# Editing an antibody against L-threonylcarbamoyladenylate synthase

Our target was L-threonylcarbamoyladenylate synthase from the endosymbiont GvMRE of Glomus versiforme.

Target sequence, possibly a single domain: MACLIILQKNEITKITYLLQKGEILVLPTDTVYGLALSLKKSEKANLIYQIKQRNKEKPLAVVVSNLKMAKDLGKFDQNALSLLEKYPAGKITLIVPKNSHVSYSYFQKLENIGIRITADKWLKKIVNLVGPLLMTSWNISGCPSFTSPQEGKTNNLIGGVVDGGTLTGKPSLVFDNISKKWIRLN

Starting antibody Fv, numbered sequentially along each chain: VH: QVQLVQSGAEVRKPGASVTVSCKTSGYNFTDYRMVWVRQAPGQGLEWMGVIVFIIDKRYFAQKFKGRVTLTRDTSTSTVFMELSSLRSDDTAIYYCARGGLDSETGEYDQELGFWGQGTLVTVSS VL: DIVMTQSPLSLPVTPGEAASISCRSSQSVVDDDGDTVLDWYLQKPGQSPQLLIYLVSNRHTGVPHRFSGSGSGTEFTLKISRVEAEDVGVYYCMQAVNLQTFGQGTKVEIK

The two are predicted to dock like this:
Amino acid sequence: MACLIILQKNEITKITYLLQKGEILVLPTDTVYGLALSLKKSEKANLIYQIKQRNKEKPLAVVVSNLKMAKDLGKFDQNALSLLEKYPAGKITLIVPKNSHVSYSYFQKLENIGIRITADKWLKKIVNLVGPLLMTSWNISGCPSFTSPQEGKTNNLIGGVVDGGTLTGKPSLVFDNISKKWIRLN
Amino acid sequence: QVQLVQSGAEVRKPGASVTVSCKTSGYNFTDYRMVWVRQAPGQGLEWMGVIVFIIDKRYFAQKFKGRVTLTRDTSTSTVFMELSSLRSDDTAIYYCARGGLDSETGEYDQELGFWGQGTLVTVSS
Amino acid sequence: DIVMTQSPLSLPVTPGEAASISCRSSQSVVDDDGDTVLDWYLQKPGQSPQLLIYLVSNRHTGVPHRFSGSGSGTEFTLKISRVEAEDVGVYYCMQAVNLQTFGQGTKVEIK
Repeated sequence: MACLIILQKNEITKITYLLQKGEILVLPTDTVYGLALSLKKSEKANLIYQIKQRNKEKPLAVVVSNLKMAKDLGKFDQNALSLLEKYPAGKITLIVPKNSHVSYSYFQKLENIGIRITADKWLKKIVNLVGPLLMTSWNISGCPSFTSPQEGKTNNLIGGVVDGGTLTGKPSLVFDNISKKWIRLN
Repeated sequence: QVQLVQSGAEVRKPGASVTVSCKTSGYNFTDYRMVWVRQAPGQGLEWMGVIVFIIDKRYFAQKFKGRVTLTRDTSTSTVFMELSSLRSDDTAIYYCARGGLDSETGEYDQELGFWGQGTLVTVSS
Repeated sequence: DIVMTQSPLSLPVTPGEAASISCRSSQSVVDDDGDTVLDWYLQKPGQSPQLLIYLVSNRHTGVPHRFSGSGSGTEFTLKISRVEAEDVGVYYCMQAVNLQTFGQGTKVEIK
């Protein structure tokens, strides 16, 4: 039998160590469980696409802990800032132009970046210690979403699952601030 | 280059089981999902289920839950579909289909770009 | 389950005329990334199905330009601008946003 690697939320040192090593973890978020990879290890992003069976043309979002971190990665014009005030914290992802100094390998061929500022205090702590996270919802493309940590333990590409209980929220809203179009409304 | 070659026609009596194999070649077997679709005589296409190899998960249409088993042999790059408790209305051509569009690797998607040749299963007393 | 409803179910055509096939979904077929996951397949007589159009309007490699897809929301259309004899067969729409579901099929035949 394969060993189950389930982590508790209070194991902060181990969780941050695994992310810093470039492990892909399943983390509880503001809304749903997400697959997470440290942006500093973004050369491993292809493994997330394999796990999800996701089209490589579909970009991943970056989760940050505050607006300063968001502005370091992307250009936030007045419309973007207005949307962050209008919608509940942690519930909107904005696609904005990438700042030119952003040199992470995942973004080498990308002009734009999707950024979500998490409102979850636990996830903020993780991001503050590790830096920005590449994240996407924990599901297989075209298949039902996973709601519990038990479902995430069957794949050797996933380094661990952090138990945040049952999450039944909806994925974040997604607004493309370049084309001025909603990508996802709930 | 991508090929899905299915096993030959089968005849079964009601209440029996049948297994259809789908042997793959020309790509990395574990990188893609495999879908099973059937077509009764004179009828449309009916989605049965999918095996997602990377996470070893299986999903089924509600109609087939409890009767369909999807297994694999990674050493031979072969997927097996077993349908149990056969009824006469299970007479159909059964297809395997791989997700993705690219005959070369690198597209992981739900579009069914590659299909097996089909396997006729006849259920009669 | 997402139900896909096609019309007409039978479409006799004269070669050289246009053909139009409708597909309606019972609910949204937009995925988490904002893509409308609606595909079209053709099954020619005696053959396995083949992909024609993916993501509403993109032609699969090798598909003639006389085939075009369009639509939004829950309403979708496949058009054949000038039907040829080799276009006979059964056309299916398929959603792939929540597992997969085929429409009933539209049989296109030469009258």

Every structure and outcome you will meet here was computed, and nothing was measured.

## 1. VH Tyr32→Met/Tyr59→His

Our first step made two edits, VH Tyr32→Met/Tyr59→His, and the pair was predicted to diminish binding. Tyr32, in CDR-H1, had only brushed the target's Gln53, while Tyr59, in CDR-H2, had rested against the target's Cys143 and Pro144. After the edits, the model could not place the antibody with confidence. Proline makes a good partner for an aromatic ring, and the smaller, more polar histidine may have covered it less well. But both tyrosines went at once, so we could blame neither alone. The starting design remained the running best.

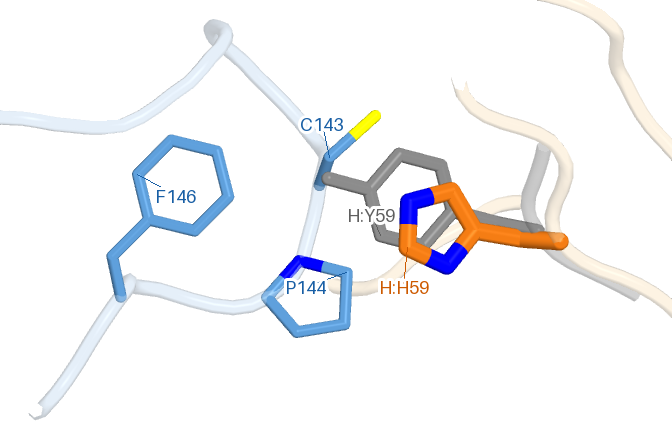
VH Tyr59→His near the target's Cys143, Pro144 and Phe146, with the old side chain gray, the new one orange and target residues blue. Throughout, dashed lines are the polar contacts of just the one model drawn; some don't hold up in repeat predictions, and the text doesn't count them.

## 2. VH Gly106→Leu

Next came VH Gly106→Leu in CDR-H3, which was inferior to the running best by the score. The glycine had just grazed the target's Lys56, and the leucine variant had no dependable pose. So faint a contact explained little. Glycine does allow backbone turns that other residues resist, and perhaps this loop needed that freedom, or had no room for leucine. We kept the glycine.

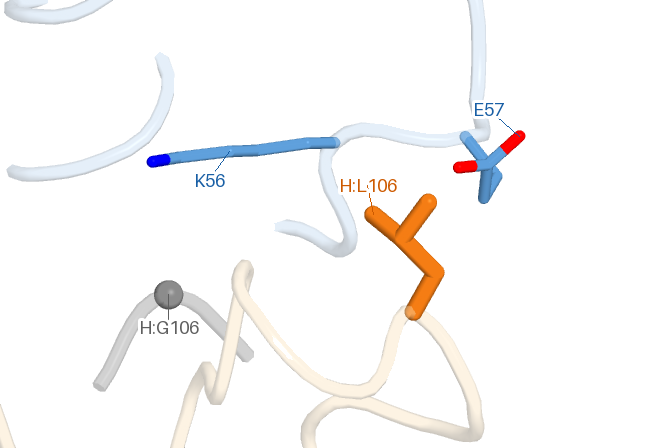
VH Gly106→Leu beside the target's Lys56 and Glu57, with the variant laid onto the earlier design's pose.

## 3. VH Ile55→Thr

With VH Ile55→Thr, in CDR-H2, the antibody was less likely to bind, by the model. The isoleucine had nestled against the target's Ile140 and Asn155, and its backbone had hydrogen-bonded to the target's Thr154. With threonine, the placement became uncertain. Now, both side chains branch close to the backbone, but threonine is shorter and carries a hydroxyl. A plausible reading was that a polar group sat poorly against the greasy Ile140. The running best was unchanged.

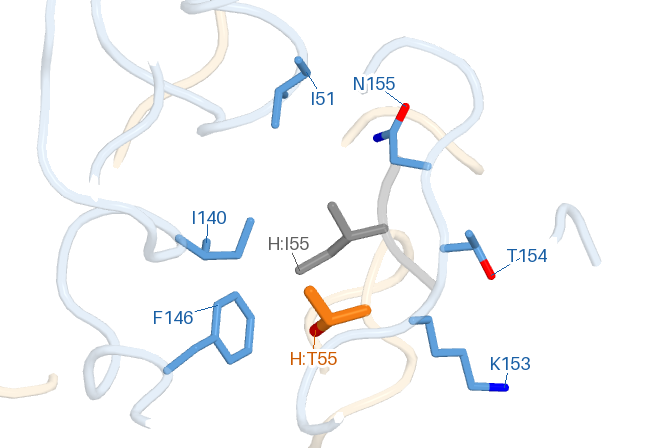
VH Ile55→Thr among the target's Ile51, Ile140, Phe146, Lys153, Thr154 and Asn155.

## 4. VL Asp32→His/Asp33→Gly

Turning to CDR-L1, VL Asp32→His/Asp33→Gly was predicted to diminish binding relative to the running best. Consider what those aspartates had been doing. Asp32 had made a backbone hydrogen bond to the target's Arg184, and Asp33 had formed salt bridges with the target's Arg54 and Lys58, also lying along that lysine. No convincing complex emerged for the variant. Taking negative charge away from a positive patch was a likely cause, although the step did not separate the edits. Both were dropped.

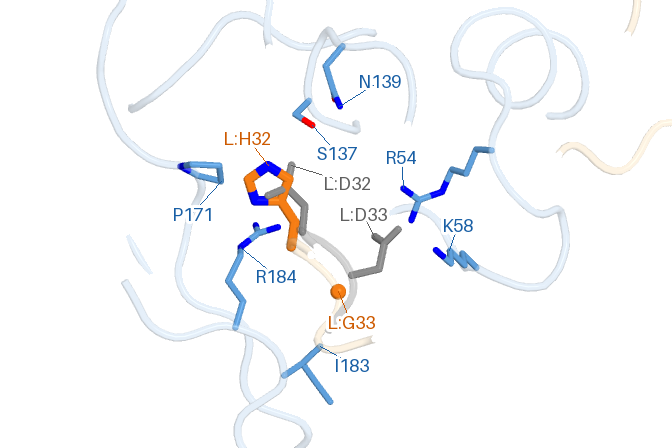
VL Asp32→His/Asp33→Gly, laid onto the earlier design's pose, near target residues including Arg54, Lys58 and Arg184.

## 5. VH Lys57→Phe

Back in CDR-H2, VH Lys57→Phe was predicted to boost binding. The lysine had leaned on the target's Phe146. Phenylalanine kept that contact and also reached the target's Ile140 and Cys143. Those residues form a nonpolar patch, which presumably suited a broad ring better than a flexible, charged chain.

The surroundings adjusted too. VH Val52, Ile55 and Tyr108 picked up contacts with the target's Gln53, Ile51 and Asn55, respectively. Meanwhile VH Arg33 and Ile54 eased away from Gln53, and the backbone bond to the target's Thr154 disappeared. This variant became the running best.

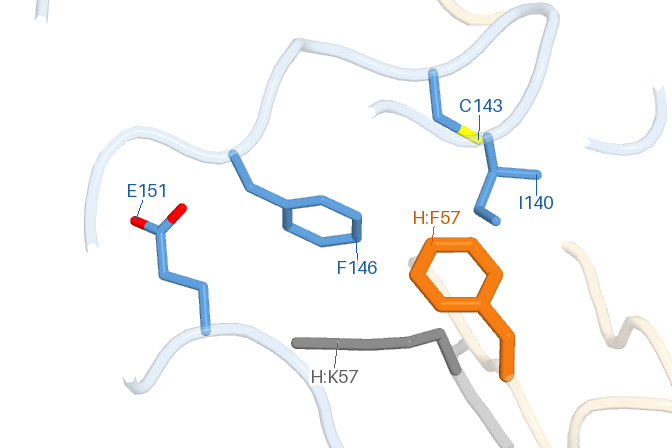
VH Lys57→Phe with the target's Ile140, Cys143, Phe146 and Glu151.

## 6. VH Ile54→Glu

By the score, VH Ile54→Glu, in the same loop, was inferior to the running best. The isoleucine had been only lightly in touch with the target's Gln50 and Gln53, whereas glutamate pressed against Gln53 and hydrogen-bonded to it. That sounded attractive, but look next door: VH Ile55 turned to Gln53 as well, giving up the target's Ile51 and Asn155. The new bond apparently did not repay that loss, or the cost of drawing a charge out of water. Ile54 stayed.

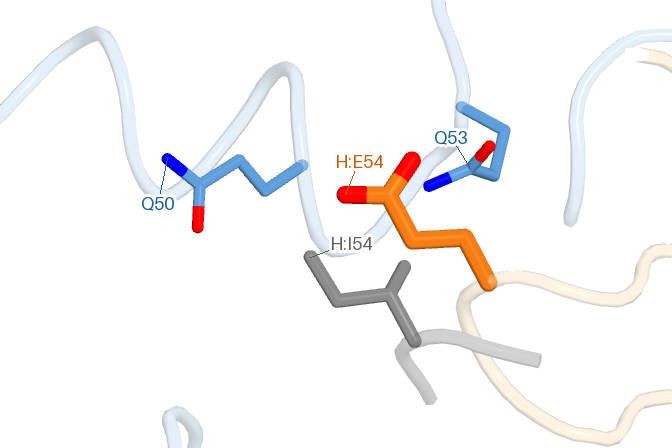
VH Ile54→Glu next to the target's Gln50 and Gln53.

## 7. VH Leu101→Gln/VL Asp33→Asn

This step combined VH Leu101→Gln/VL Asp33→Asn, and the model judged the result far less likely to bind than the running best. Leu101, in CDR-H3, had lain against the target's Gln53 and Arg54, while VL Asp33 had paired with Arg54 and Lys58. Afterwards, the model found no reliable arrangement. Asparagine keeps roughly the shape of aspartate without the charge, and glutamine makes a greasy position polar. Both edits touched partners of Arg54, and either could have done the damage. Neither was retained.

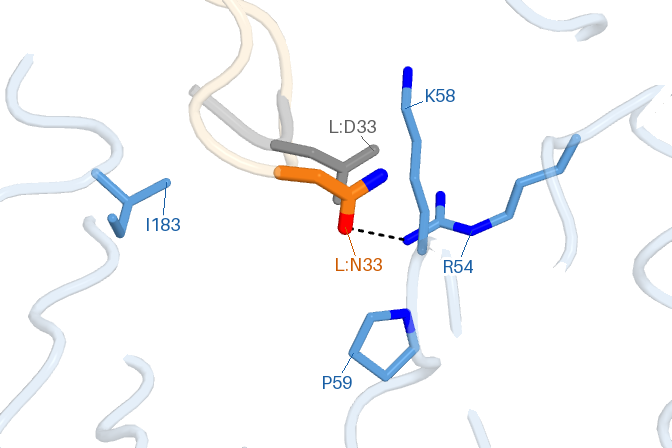
VL Asp33→Asn with the target's Arg54, Lys58, Pro59 and Ile183.

## 8. VH Ile55→Leu/Tyr59→Arg

For VH Ile55→Leu/Tyr59→Arg, both in CDR-H2, the prediction was sharply diminished binding. Ile55 had fitted against the target's Ile51, Ile140 and Asn155, and Tyr59 against its Pro144. The variant could not be positioned with any assurance. Leucine is about as greasy as isoleucine but branches farther out, so it may have fitted differently, while arginine put a charge where a ring had met proline. We could not tell which mattered more, and the running best stood.

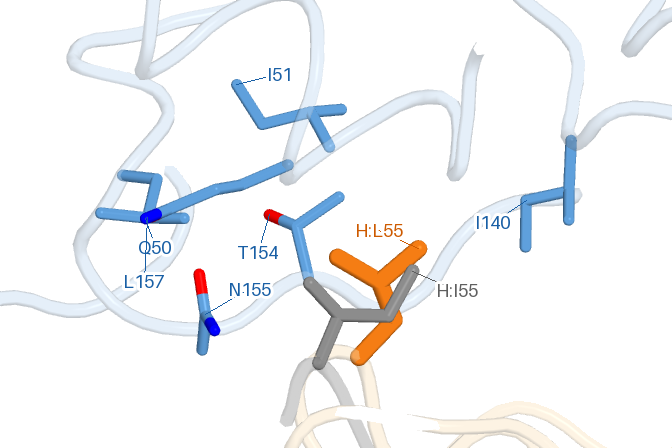
VH Ile55→Leu among target residues including Ile51, Ile140 and Asn155.

## 9. VH Arg33→Val

On its own, VH Arg33→Val in CDR-H1 was far inferior to the running best by the score. The arginine had hydrogen-bonded to the backbone of the target's Ser141, and without it the pose was no longer trustworthy. Valine has neither the reach nor a side-chain donor for that bond. Because this was a single edit, it pointed directly at Arg33, probably as an anchor for the target's loop. We kept the arginine.

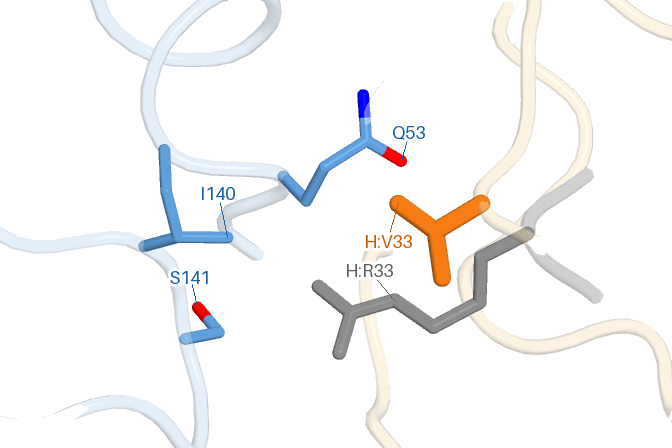
VH Arg33→Val facing the target's Gln53, Ile140 and Ser141.

## 10. VH Thr105→Gly/Asp109→Phe

In CDR-H3, VH Thr105→Gly/Asp109→Phe made the antibody more likely to bind, by the model. Thr105 had skimmed the target's Lys56, and glycine held no lasting contact. Position 109 went the other way: aspartate had lacked a consistent partner, but phenylalanine settled against the target's Gln53 and Arg54. An aromatic face can lie well along such long polar side chains.

VH Gln110 also closed onto the target's Ser141 and Gly142, while VH Leu101 let go of Gln53 and VH Gly106 lost a backbone bond to Lys56. The ring was a tempting explanation, but the glycine may have helped reshape the loop. Both edits joined the running best.

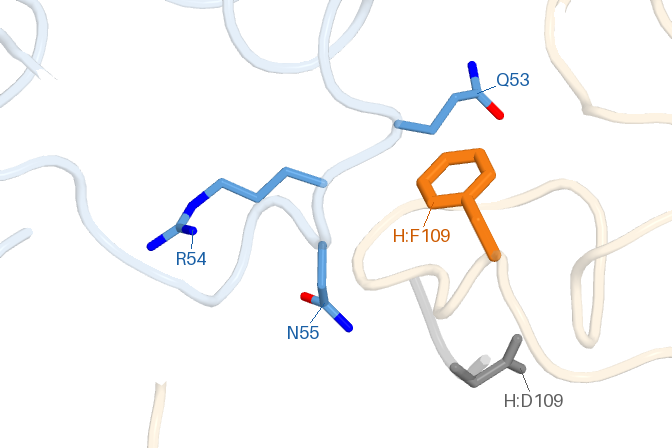
VH Asp109→Phe with the target's Gln53, Arg54 and Asn55, the old binder laid onto the new pose.

## 11. VH Ile55→Val/VL Leu99→Phe

Then came VH Ile55→Val/VL Leu99→Phe, superior to the running best by the score. Valine held on to the target's Ile51 and Ile140, though not Asn155. Recall the threonine of step 3: it has nearly the same shape as valine, which suggested that staying nonpolar mattered here.

In CDR-L3, Phe99 did what leucine had done, bonding backbone to backbone with the target's Gly142 and covering Cys143 and Pro144. VH Tyr59 lost its contact with that proline. The contacts alone did not explain the gain, though the ring may have fitted more snugly. We carried both edits forward.

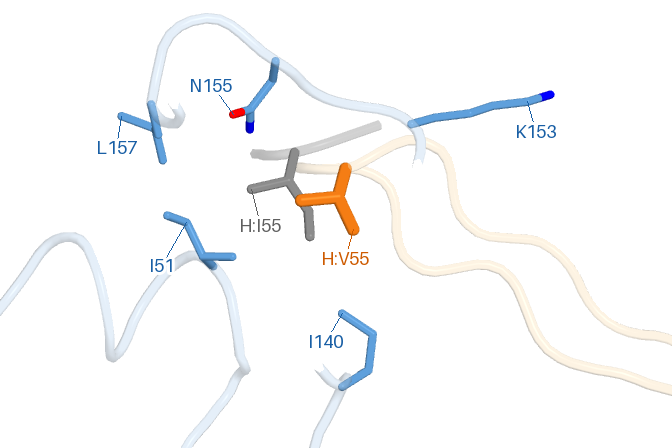
VH Ile55→Val among the target's Ile51, Ile140, Lys153, Asn155 and Leu157.

## 12. VH Asp31→Asn/VL Asp32→Gly

The pair VH Asp31→Asn/VL Asp32→Gly left predicted binding about level with the running best. VH position 31, in CDR-H1, kept its backbone hydrogen bond to the target's Gln53. VL position 32 kept its own to the target's Arg184, though it no longer rested against that residue. VH Glu107 also came near the target's Glu57, a like charge.

Backbone bonds can survive a change of side chain, which probably explained the tolerance. It also hinted that the trouble in step 4 lay with losing VL Asp33 or adding the histidine. Neither edit was adopted.

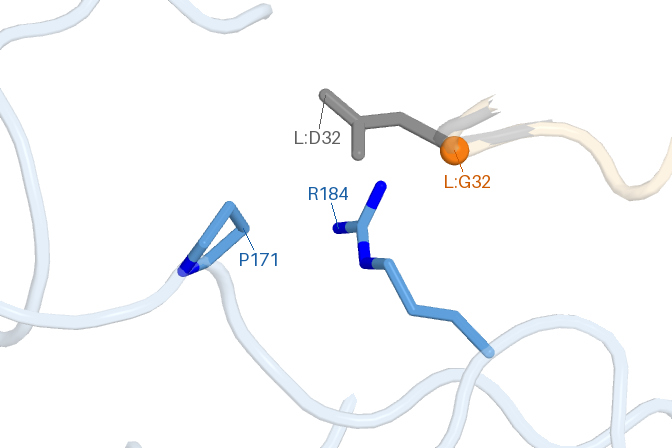
VL Asp32→Gly near the target's Pro171 and Arg184.

## 13. VL Phe99→Thr

The edit VL Phe99→Thr was predicted to diminish binding greatly against the running best. The backbone bond to the target's Gly142 survived, but the side-chain contacts with its Cys143 and Pro144 vanished. VH Tyr59 returned to Pro144, and VH Arg33 lost a hydrogen bond to the target's Gln53. So the backbone bond was evidently not enough. This spot seemed to need a large nonpolar side chain, which leucine and phenylalanine had both supplied. Phe99 remained.

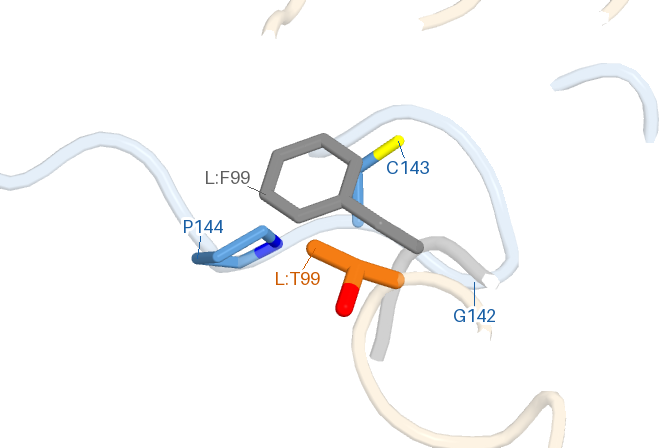
VL Phe99→Thr against the target's Gly142, Cys143 and Pro144.

## 14. VH Tyr32→Gly

With VH Tyr32→Gly, the antibody was much less likely to bind than the running best, by the model. Tyrosine and glycine alike made only glancing contact with the target's Gln53, so the direct contact told us little. The losses were elsewhere: VH Asp31 and Arg33 both lost hydrogen bonds to Gln53, and VH Phe57 slipped off the target's Phe146. The tyrosine had probably been bracing CDR-H1 so that its neighbours could work. We left it in place.

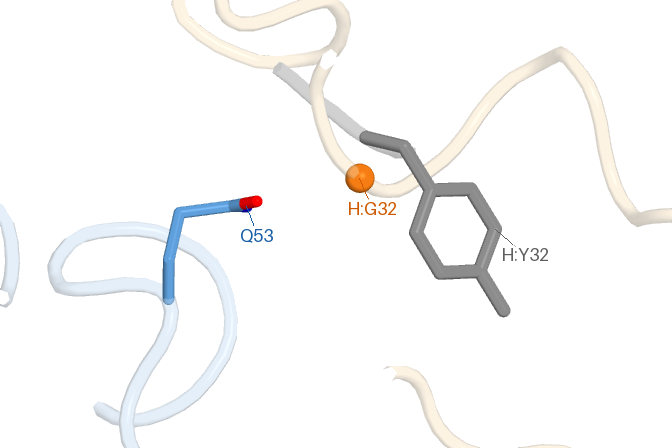
VH Tyr32→Gly beside the target's Gln53.

## What the target asked of a binder

The best design overall came from step 11, carrying VH Ile55→Val/Lys57→Phe/Thr105→Gly/Asp109→Phe and VL Leu99→Phe. It was far superior to the start by the score, although confidence in its predicted interface was only moderate.

Final sequence: VH: QVQLVQSGAEVRKPGASVTVSCKTSGYNFTDYRMVWVRQAPGQGLEWMGVIVFIVDFRYFAQKFKGRVTLTRDTSTSTVFMELSSLRSDDTAIYYCARGGLDSEGGEYFQELGFWGQGTLVTVSS VL: DIVMTQSPLSLPVTPGEAASISCRSSQSVVDDDGDTVLDWYLQKPGQSPQLLIYLVSNRHTGVPHRFSGSGSGTEFTLKISRVEAEDVGVYYCMQAVNFQTFGQGTKVEIK

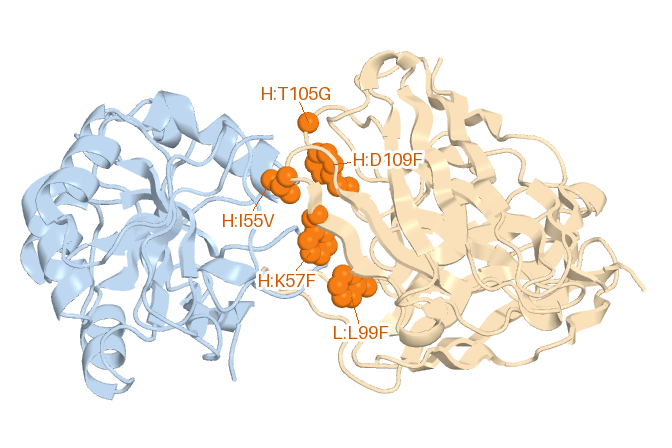
The final complex, with the target pale blue, the binder pale orange and side chains that differ from the start as orange spheres.

So what should you take away? The predictions favored nonpolar cover for the target's Ile51, Ile140, Cys143, Pro144 and Phe146. That meant a compact valine or isoleucine at VH 55, an aromatic ring at VH 57, and a bulky hydrophobic residue at VL 99.

At the target's Gln53 and Ser141, they favored the long hydrogen-bond donor VH Arg33, with Tyr32 as its likely support. The best design also laid VH Phe109 across the target's Gln53 and Arg54, and met its positive patch with acids: VL Asp31, Asp33 and Asp35 at Lys58, with Asp33 also reaching Arg54. Those contributions were never tested singly. VH 31 and VL 32, which bonded through their backbones, looked more forgiving.

The predictions argued against threonine at VH 55 or VL 99, glutamate at VH 54, leucine at VH 106, and stripping down VH Tyr32 or Arg33. More tentatively, since the evidence came from paired edits, they argued against replacing VH Tyr59 or Leu101, or removing the charge from VL Asp33.